# Minibinder substitutions at the interface with peptide synthetase 2

The target is peptide synthetase 2 from Streptomyces filamentosus, possibly a single domain of it.

Target sequence: MNPPEAVSTPSEVTAWITGQIAEFVNETPDRIAGDAPLTDHGLDSVSGVALCAQVEDRYGIEVDPELLWSVPTLNEFVQALMPQLADRT

Starting minibinder: MSEERRRYNIEDALRVLRRFLREIIREIKELAKESPEEAREILEELRKKSVKVLEIYEETGVREALEFYMEFLREILKKVKEIRKKSKKK

Predicted structure:
């Protein structure tokens, strides 16, 4: 039985993005702390914009890079994304 | 897809960068309506940095040039927004 199409939770979105960041910076996901500054993980401006593109492809939305840089941490980035995810068609 | 150690796709970054640049240009156009001298200064700064980006590309490579350009564009957007915020304050 296929599960119904579920709304992504903040935890699920965080876990997926954590995996992308870990791959970008060549670390394991457990080294990526959601409450630490994104720059502490080695995410630079270009990899940050590439992360935005990955989120766009995964969830079918447009992500403004300014959104990523206006928040200090991954957790806050995910919280800012959630309204857009809820509004997608 | 790049096989480089950072494992991100340059074309993905460029797609979002082009959209970001269009937003910055729009902000500069709005600034020019209120503060044409400041908009002209920002456009000149953009021109100078574009020459620098090419120098970095030739000396060190595409990834360093993109990083420099992205950091510059972030700074420009911040500056434009601060100037526009001040011009709305009375």
């Amino acid at each position: 039985m296929n599960p119904p199409e579920a709304v992504s939770t903040p935890s699920e979105v965080t876990a997926w993005i954590t995996g992308q960041i870990a791959e970008f910076v060549n670390e394991t996901p457990d080294r990526i702390a959601g409450d630490a500054p994104l720059t502490d993980h080695g995410l630079d401006s270009v990899s940050g914009v590439a992360l935005c593109a990955q989120v766009e492809d995964r969830y079918g939305i447009e992500v403004d890079p300014e959104l990523l840089w206006s928040v200090p941490t991954l957790n806050e980035f995910v919280q800012a994304l959630m309204p857009q995810l809820a509004d997608r068609t | 897809m790049s096989e480089e150690r950072r494992r991100y796709n340059i074309e993905d970054a460029l797609r979002v960068l082009r959209r970001f640049l269009r937003e910055i240009i729009r902000e500069i156009k709005e600034l020019a309506k209120e503060s044409p001298e400041e908009a002209r200064e920002i456009l000149e700064e953009l021109r100078k940095k574009s020459v620098k980006v090419l120098e970095i590309y030739e000396e060190t490579g595409v990834r360093e040039a993109l990083e420099f350009y992205m950091e510059f564009l972030r700074e420009i957007l911040k500056k434009v927004k601060e100037i526009r915020k001040k011009s709305k304050k009375k």

All structures and binding effects described here are computed rather than measured.

## The binder's helices and N-terminal loop

According to the prediction, the E67->D/M70->I mutant binds the target better than the starting design, and it becomes the best design so far. The starting design has no reliable placement on the target. In the mutant's helix 3, I70 packs against target S45, V46, V49 and W69, while D67 hydrogen-bonds to S45 despite lying near the like-charged D44. Either substitution could account for the gain.

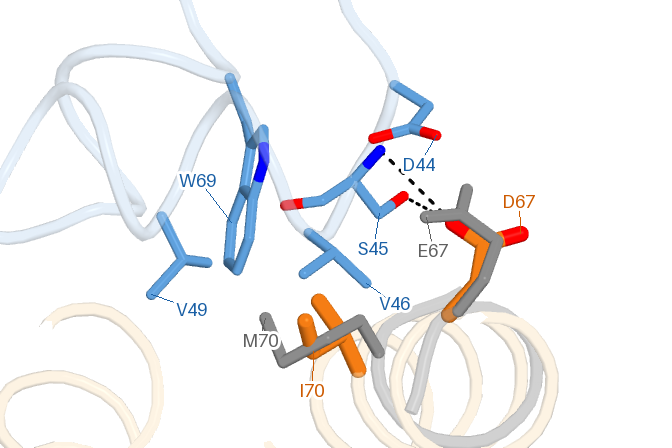
E67->D/M70->I near target S45, V46, V49 and W69, with old side chains gray, new ones orange and target residues blue. These views use one predicted model apiece and draw its polar contacts as dashes; some don't hold up in repeat predictions, and the text doesn't count them.

Should R5->D/L17->M be adopted, the target is expected to be held far more weakly. Before substitution, R5 in the binder's loop only grazes target V25 and N26, and L17 in helix 1 grazes V49. The mutant cannot be placed with confidence, a loss these light contacts do not explain.

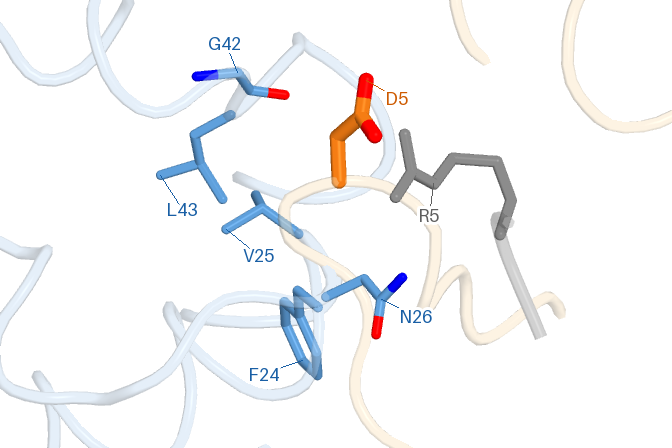
R5->D near target V25 and N26, overlaid on the earlier pose.

Consider F20->M/R74->G. Relative to the best design so far, predicted affinity is greatly lowered. Binder F20 rests on target P65 and W69, and binder R74 also lies against W69. Removing a ring and a long side chain together may leave that tryptophan poorly covered, and no dependable pose remains.

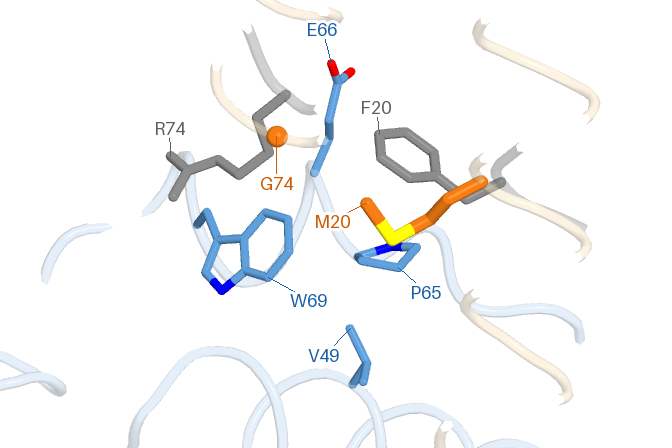
F20->M/R74->G near target P65 and W69.

## The charged residues of helix 1

The R7->K/R15->I mutant is predicted to bind far worse, with no well-defined pose. Binder R7 has no stable contact, but R15 forms salt bridges with target E56 and D57 and a hydrogen bond to the A53 backbone. Isoleucine can supply neither kind of bond, making it the likelier cause.

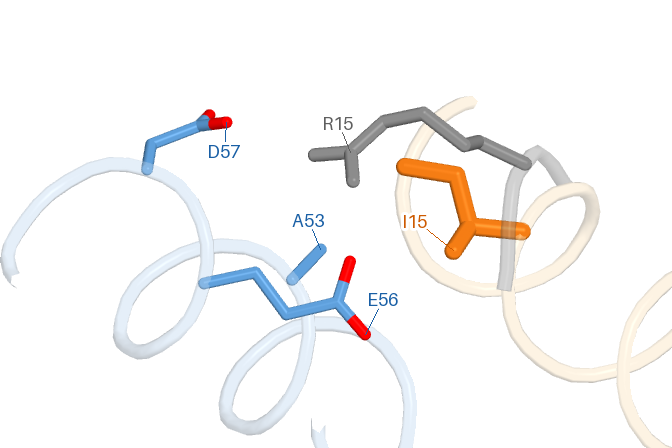
R15->I near target A53, E56 and D57, overlaid on the earlier pose.

With D12->Q/R74->E, the modelled hold on the target is far weaker and the pose becomes uncertain. Binder D12 packs on target A53 and hydrogen-bonds to Q54, close to the like-charged D57. Glutamine removes that repulsion but is longer, while position 74 reverses its charge beside target W69. Their effects cannot be separated.

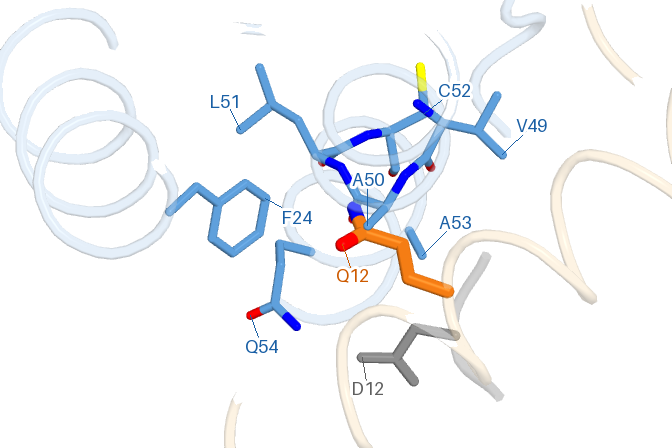
D12->Q near target A53 and Q54, overlaid on the earlier pose.

For R19->N/L66->V, computed affinity falls sharply, and the binder has no settled position. Binder R19 pairs with target E56, lies along E62 and hydrogen-bonds to the V63 backbone, while binder L66 touches V46. Both replacements are shorter, and asparagine also lacks the charge that suits this acidic patch.

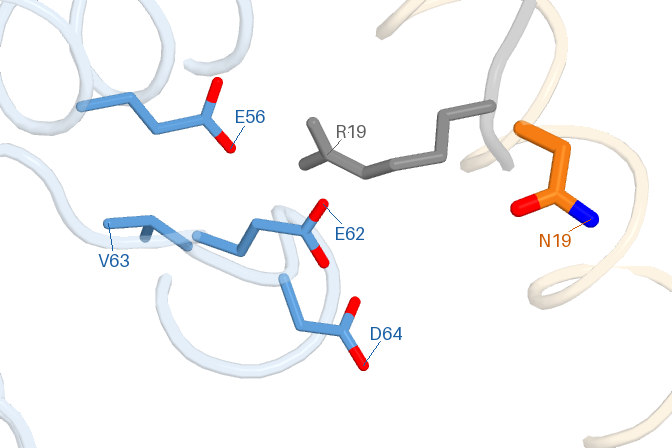
R19->N near target E56, E62 and V63.

## The nonpolar residues of helix 1

The prediction has A13->K binding far worse than the best design so far. Binder A13 sits against target A50, a pairing of small side chains that lets helices approach closely. A long, charged lysine probably cannot fit there, and the mutant has no reliable pose.

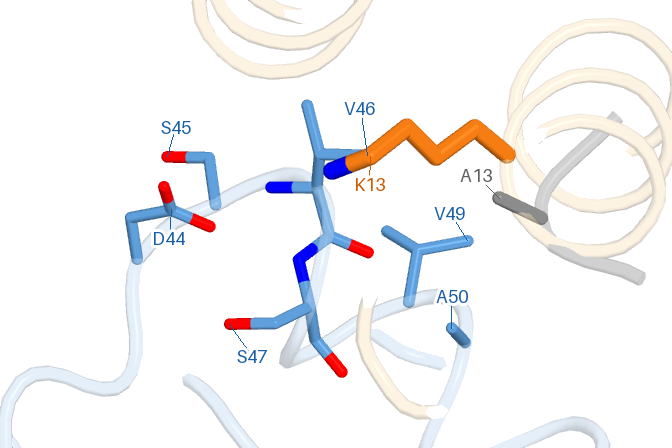
A13->K near target V49 and A50, overlaid on the earlier pose.

Should V16->S be adopted, the target is expected to be held far more weakly. Binder V16 fills a nonpolar patch formed by target V49, A53 and P65. Serine is smaller and polar, so it presumably covers that patch poorly, and confidence in the pose is lost.

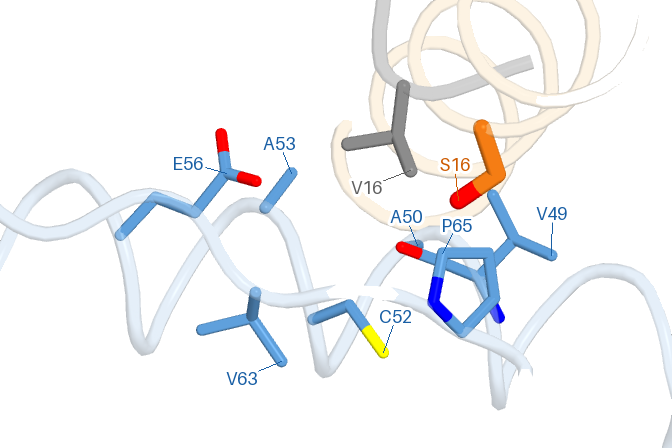
V16->S near target V49, A53 and P65, overlaid on the earlier pose.

## The loop and the helical faces

Consider R7->G. Predicted affinity is raised, and this mutant becomes the best design so far. Binder R7 has no lasting contact, whereas G7 brushes target E23 and F24. So light a touch hardly explains the gain, although glycine's flexibility may help the loop settle against the target.

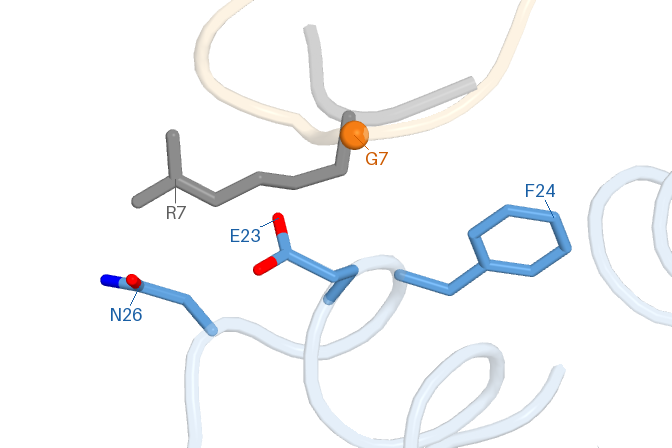
R7->G near target E23 and F24.

According to the prediction, E71->D/R74->G binds worse. Binder D71 keeps the hydrogen bond that E71 makes to target S45, but G74 only skims W69, against which the arginine packs. The lost packing is a plausible cause, and glycine also tends to destabilize helices.

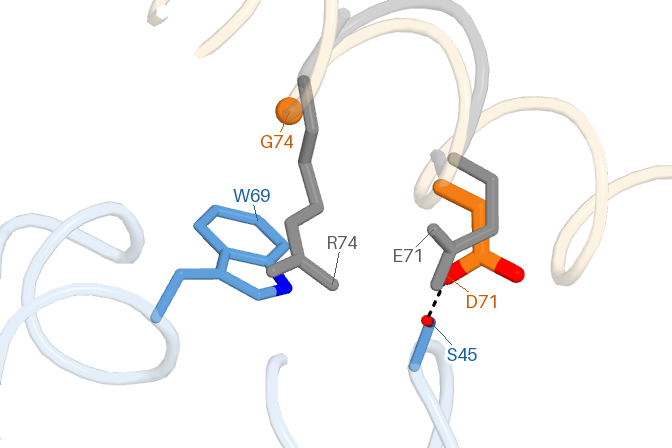
E71->D/R74->G near target S45 and W69.

With V16->M, the computed hold is far weaker, and no credible pose emerges. In the best design so far, binder V16 nestles among target V49, C52, A53 and P65. Methionine is nonpolar but longer. Together with the serine result, this suggests that the site needs a compact hydrophobic side chain.

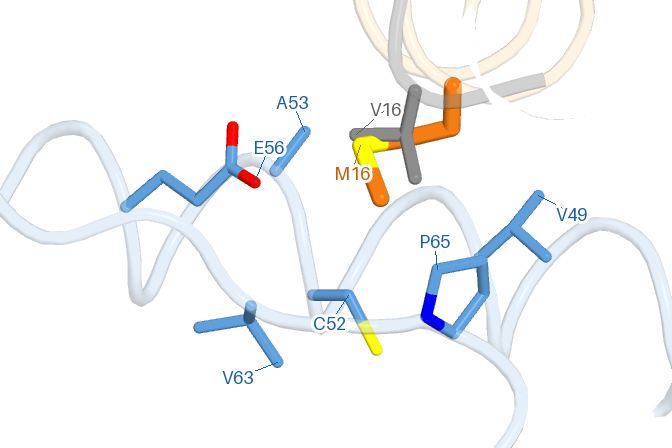
V16->M near target V49, C52, A53 and P65.

For D12->E/L77->D, predicted affinity drops steeply and the placement becomes unreliable. Lengthening binder D12 may disturb its fit against target A53 and Q54. Binder L77 packs on target E66, so aspartate there would set one negative charge against another. Either could be responsible.

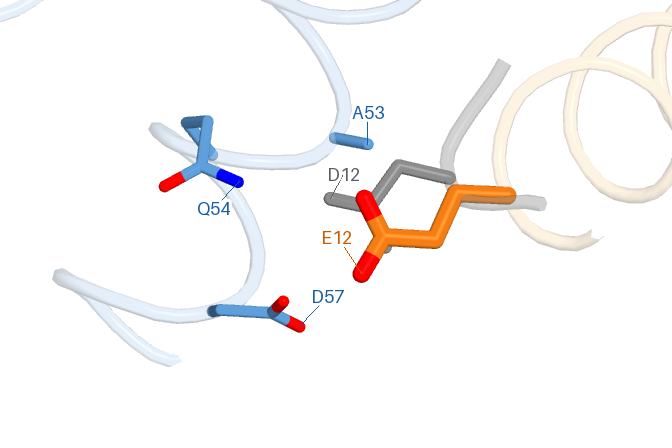
D12->E near target A53, Q54 and D57, overlaid on the earlier pose.

The Y8->F/I70->E mutant is modelled to bind far worse, without a trustworthy pose. Binder Y8 lies against target F24, V46, S47 and A50, and phenylalanine keeps its ring but drops the hydroxyl. Replacing I70 brings a charge to the largely nonpolar surface of target V46, V49 and W69. That seems the harsher change, though it is not tested alone.

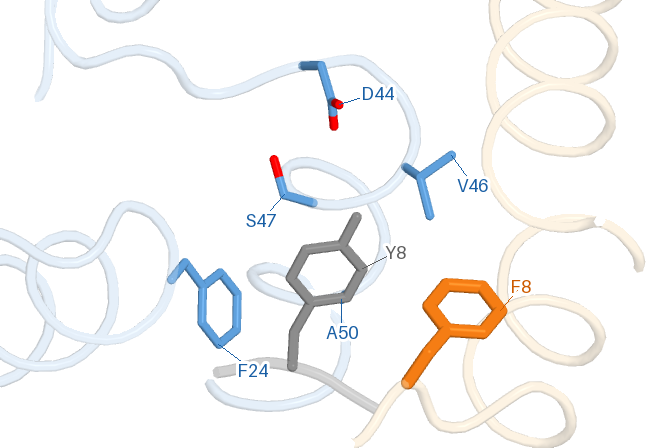
Y8->F near target F24, V46, S47 and A50, overlaid on the earlier pose.

## The target surface from D64 to W69

Should E23->K/I42->F be adopted, the target is expected to be held more tightly, so both substitutions are carried forward. Binder E23 has no persistent contact, whereas K23 forms salt bridges with target D64 and E66. Position 42, in binder helix 2, has no stable target contact with either side chain. The contacts point to the charge reversal, although an indirect contribution from F42 remains possible.

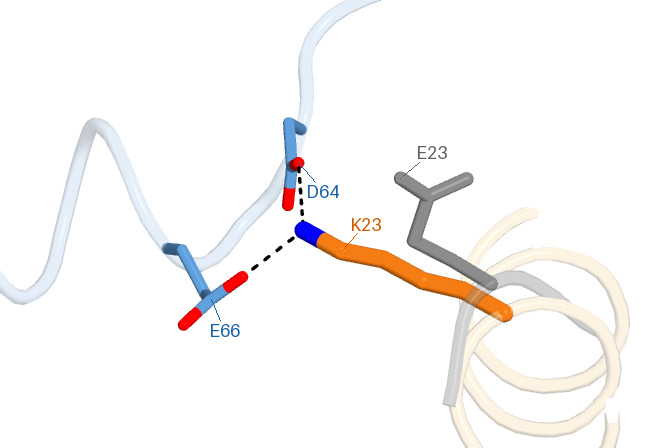
E23->K near target D64 and E66.

Consider R74->K. Predicted affinity is essentially neither raised nor lowered, and arginine is retained. Lysine lies against target W69 just as arginine does, suggesting that either long, positively charged side chain suits the tryptophan ring in this design.

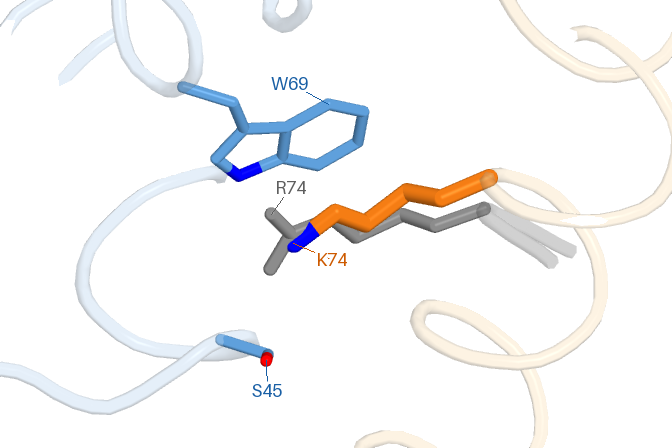
R74->K near target S45 and W69.

According to the prediction, R74->Y binds worse. Tyrosine keeps the packing on target W69 and adds a hydrogen bond to its backbone, but binder R15 loses its hydrogen bond to the target A53 backbone. The rigid ring may shift the binder slightly, or the missing positive charge may matter.

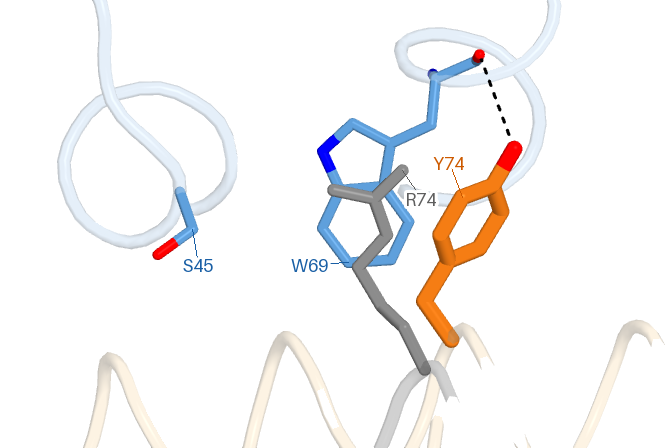
R74->Y near target S45 and W69.

## Helix 3 beside target S45

With F20->L/I70->A, the modelled hold is tighter, and this mutant becomes the best design so far. Both side chains shrink. Binder L20 keeps target W69 but gives up P65 and E66, while A70 keeps S45 and V46 but gives up V49 and W69. Elsewhere, binder R15 now packs on target A53 and R74 hydrogen-bonds to S45, while binder A13 loses its packing on A50. The smaller pair may let the helices seat more favorably.

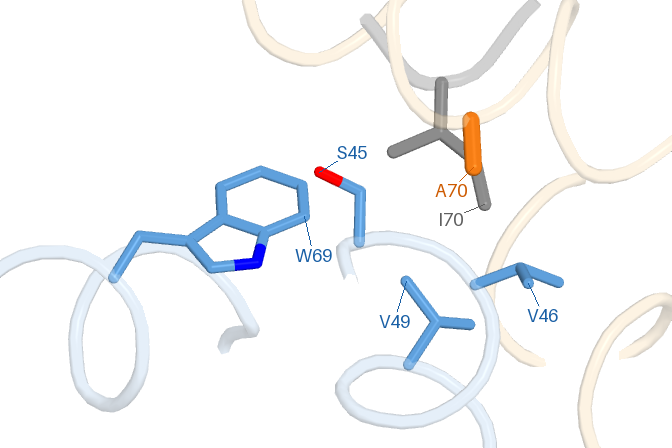
I70->A near target S45, V46, V49 and W69.

For A70->I/K78->V, computed affinity is lowered. Binder I70 regains target V49, and position 78 has no stable contact before or after. Binder R19 gains a salt bridge to target D64, and binder D67 moves away from D44 and bonds to S45. However, binder E71 and R74 both lose their hydrogen bonds to S45. Isoleucine may displace helix 3 in this setting, though valine's poorer fit to a helix could also contribute.

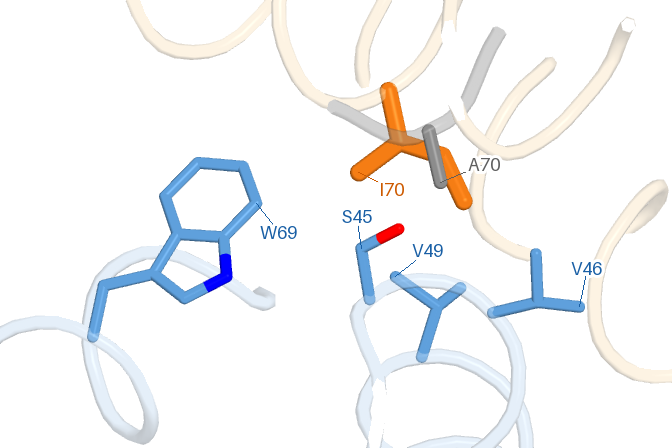
A70->I near target S45, V46, V49 and W69.

The E71->D/R74->G pair, applied to the current best design, is predicted to bind far worse. Binder D71 preserves the hydrogen bond to target S45, and D67 gains packing on V46, but G74 loses arginine's bond to S45 and scarcely reaches W69. The penalty is larger than before, possibly because R74 now serves both target residues.

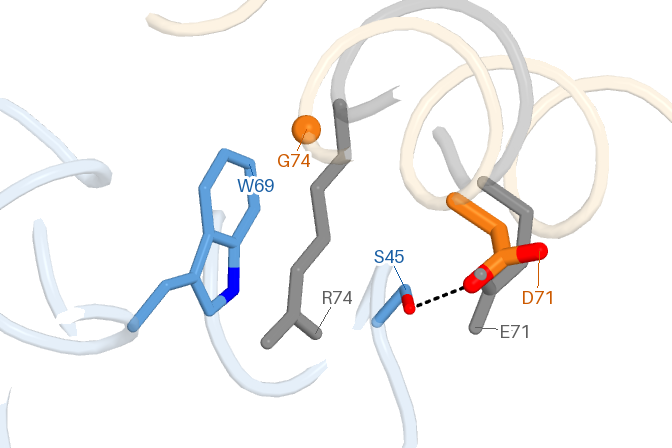
E71->D/R74->G near target S45 and W69.

## The interface as a whole

The best design overall differs from the start by R7->G/F20->L/E23->K/I42->F/E67->D/M70->A. It has a confidently modelled interface and is predicted to bind far better than the starting design.

Final minibinder: MSEERRGYNIEDALRVLRRLLRKIIREIKELAKESPEEAREFLEELRKKSVKVLEIYEETGVREALDFYAEFLREILKKVKEIRKKSKKK

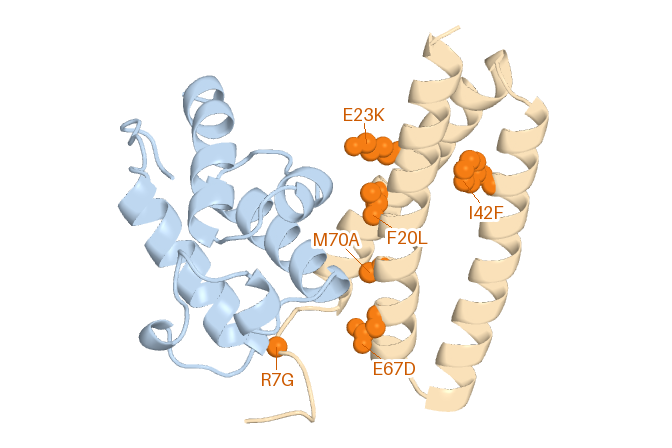
The final complex, with the target pale blue, the binder pale orange and side chains that differ from the start as orange spheres.

The predictions favor compact nonpolar side chains against the target's V46, V49, A50, A53, P65 and W69. Binder position 16 prefers valine to serine or methionine, and position 13 prefers alanine to lysine. L20 and A70 are favored as a pair, even though larger residues touch more of the target. In the binder's loop, Y8 covers target F24 and V46, and glycine is preferred to arginine at position 7.

Around this core, the predictions favor positive charge facing the target's acidic residues. Binder R6 meets D44, R15 meets E56 and D57, R19 meets E56 and E62, K23 meets D64 and E66, and K81 meets E66. Position 74 suits a long basic side chain against target W69, while binder E71 and R74 hydrogen-bond to target S45 and binder D12 to Q54. Support for most of these positions comes from modelled contacts and paired substitutions.

The predictions disfavor long residues at binder positions 13 and 16, serine at 16 and tyrosine at 74. With less certainty, they also argue against glycine at 74, removing the charge at 15 or 19, and placing acidic residues at 70, 74 or 77.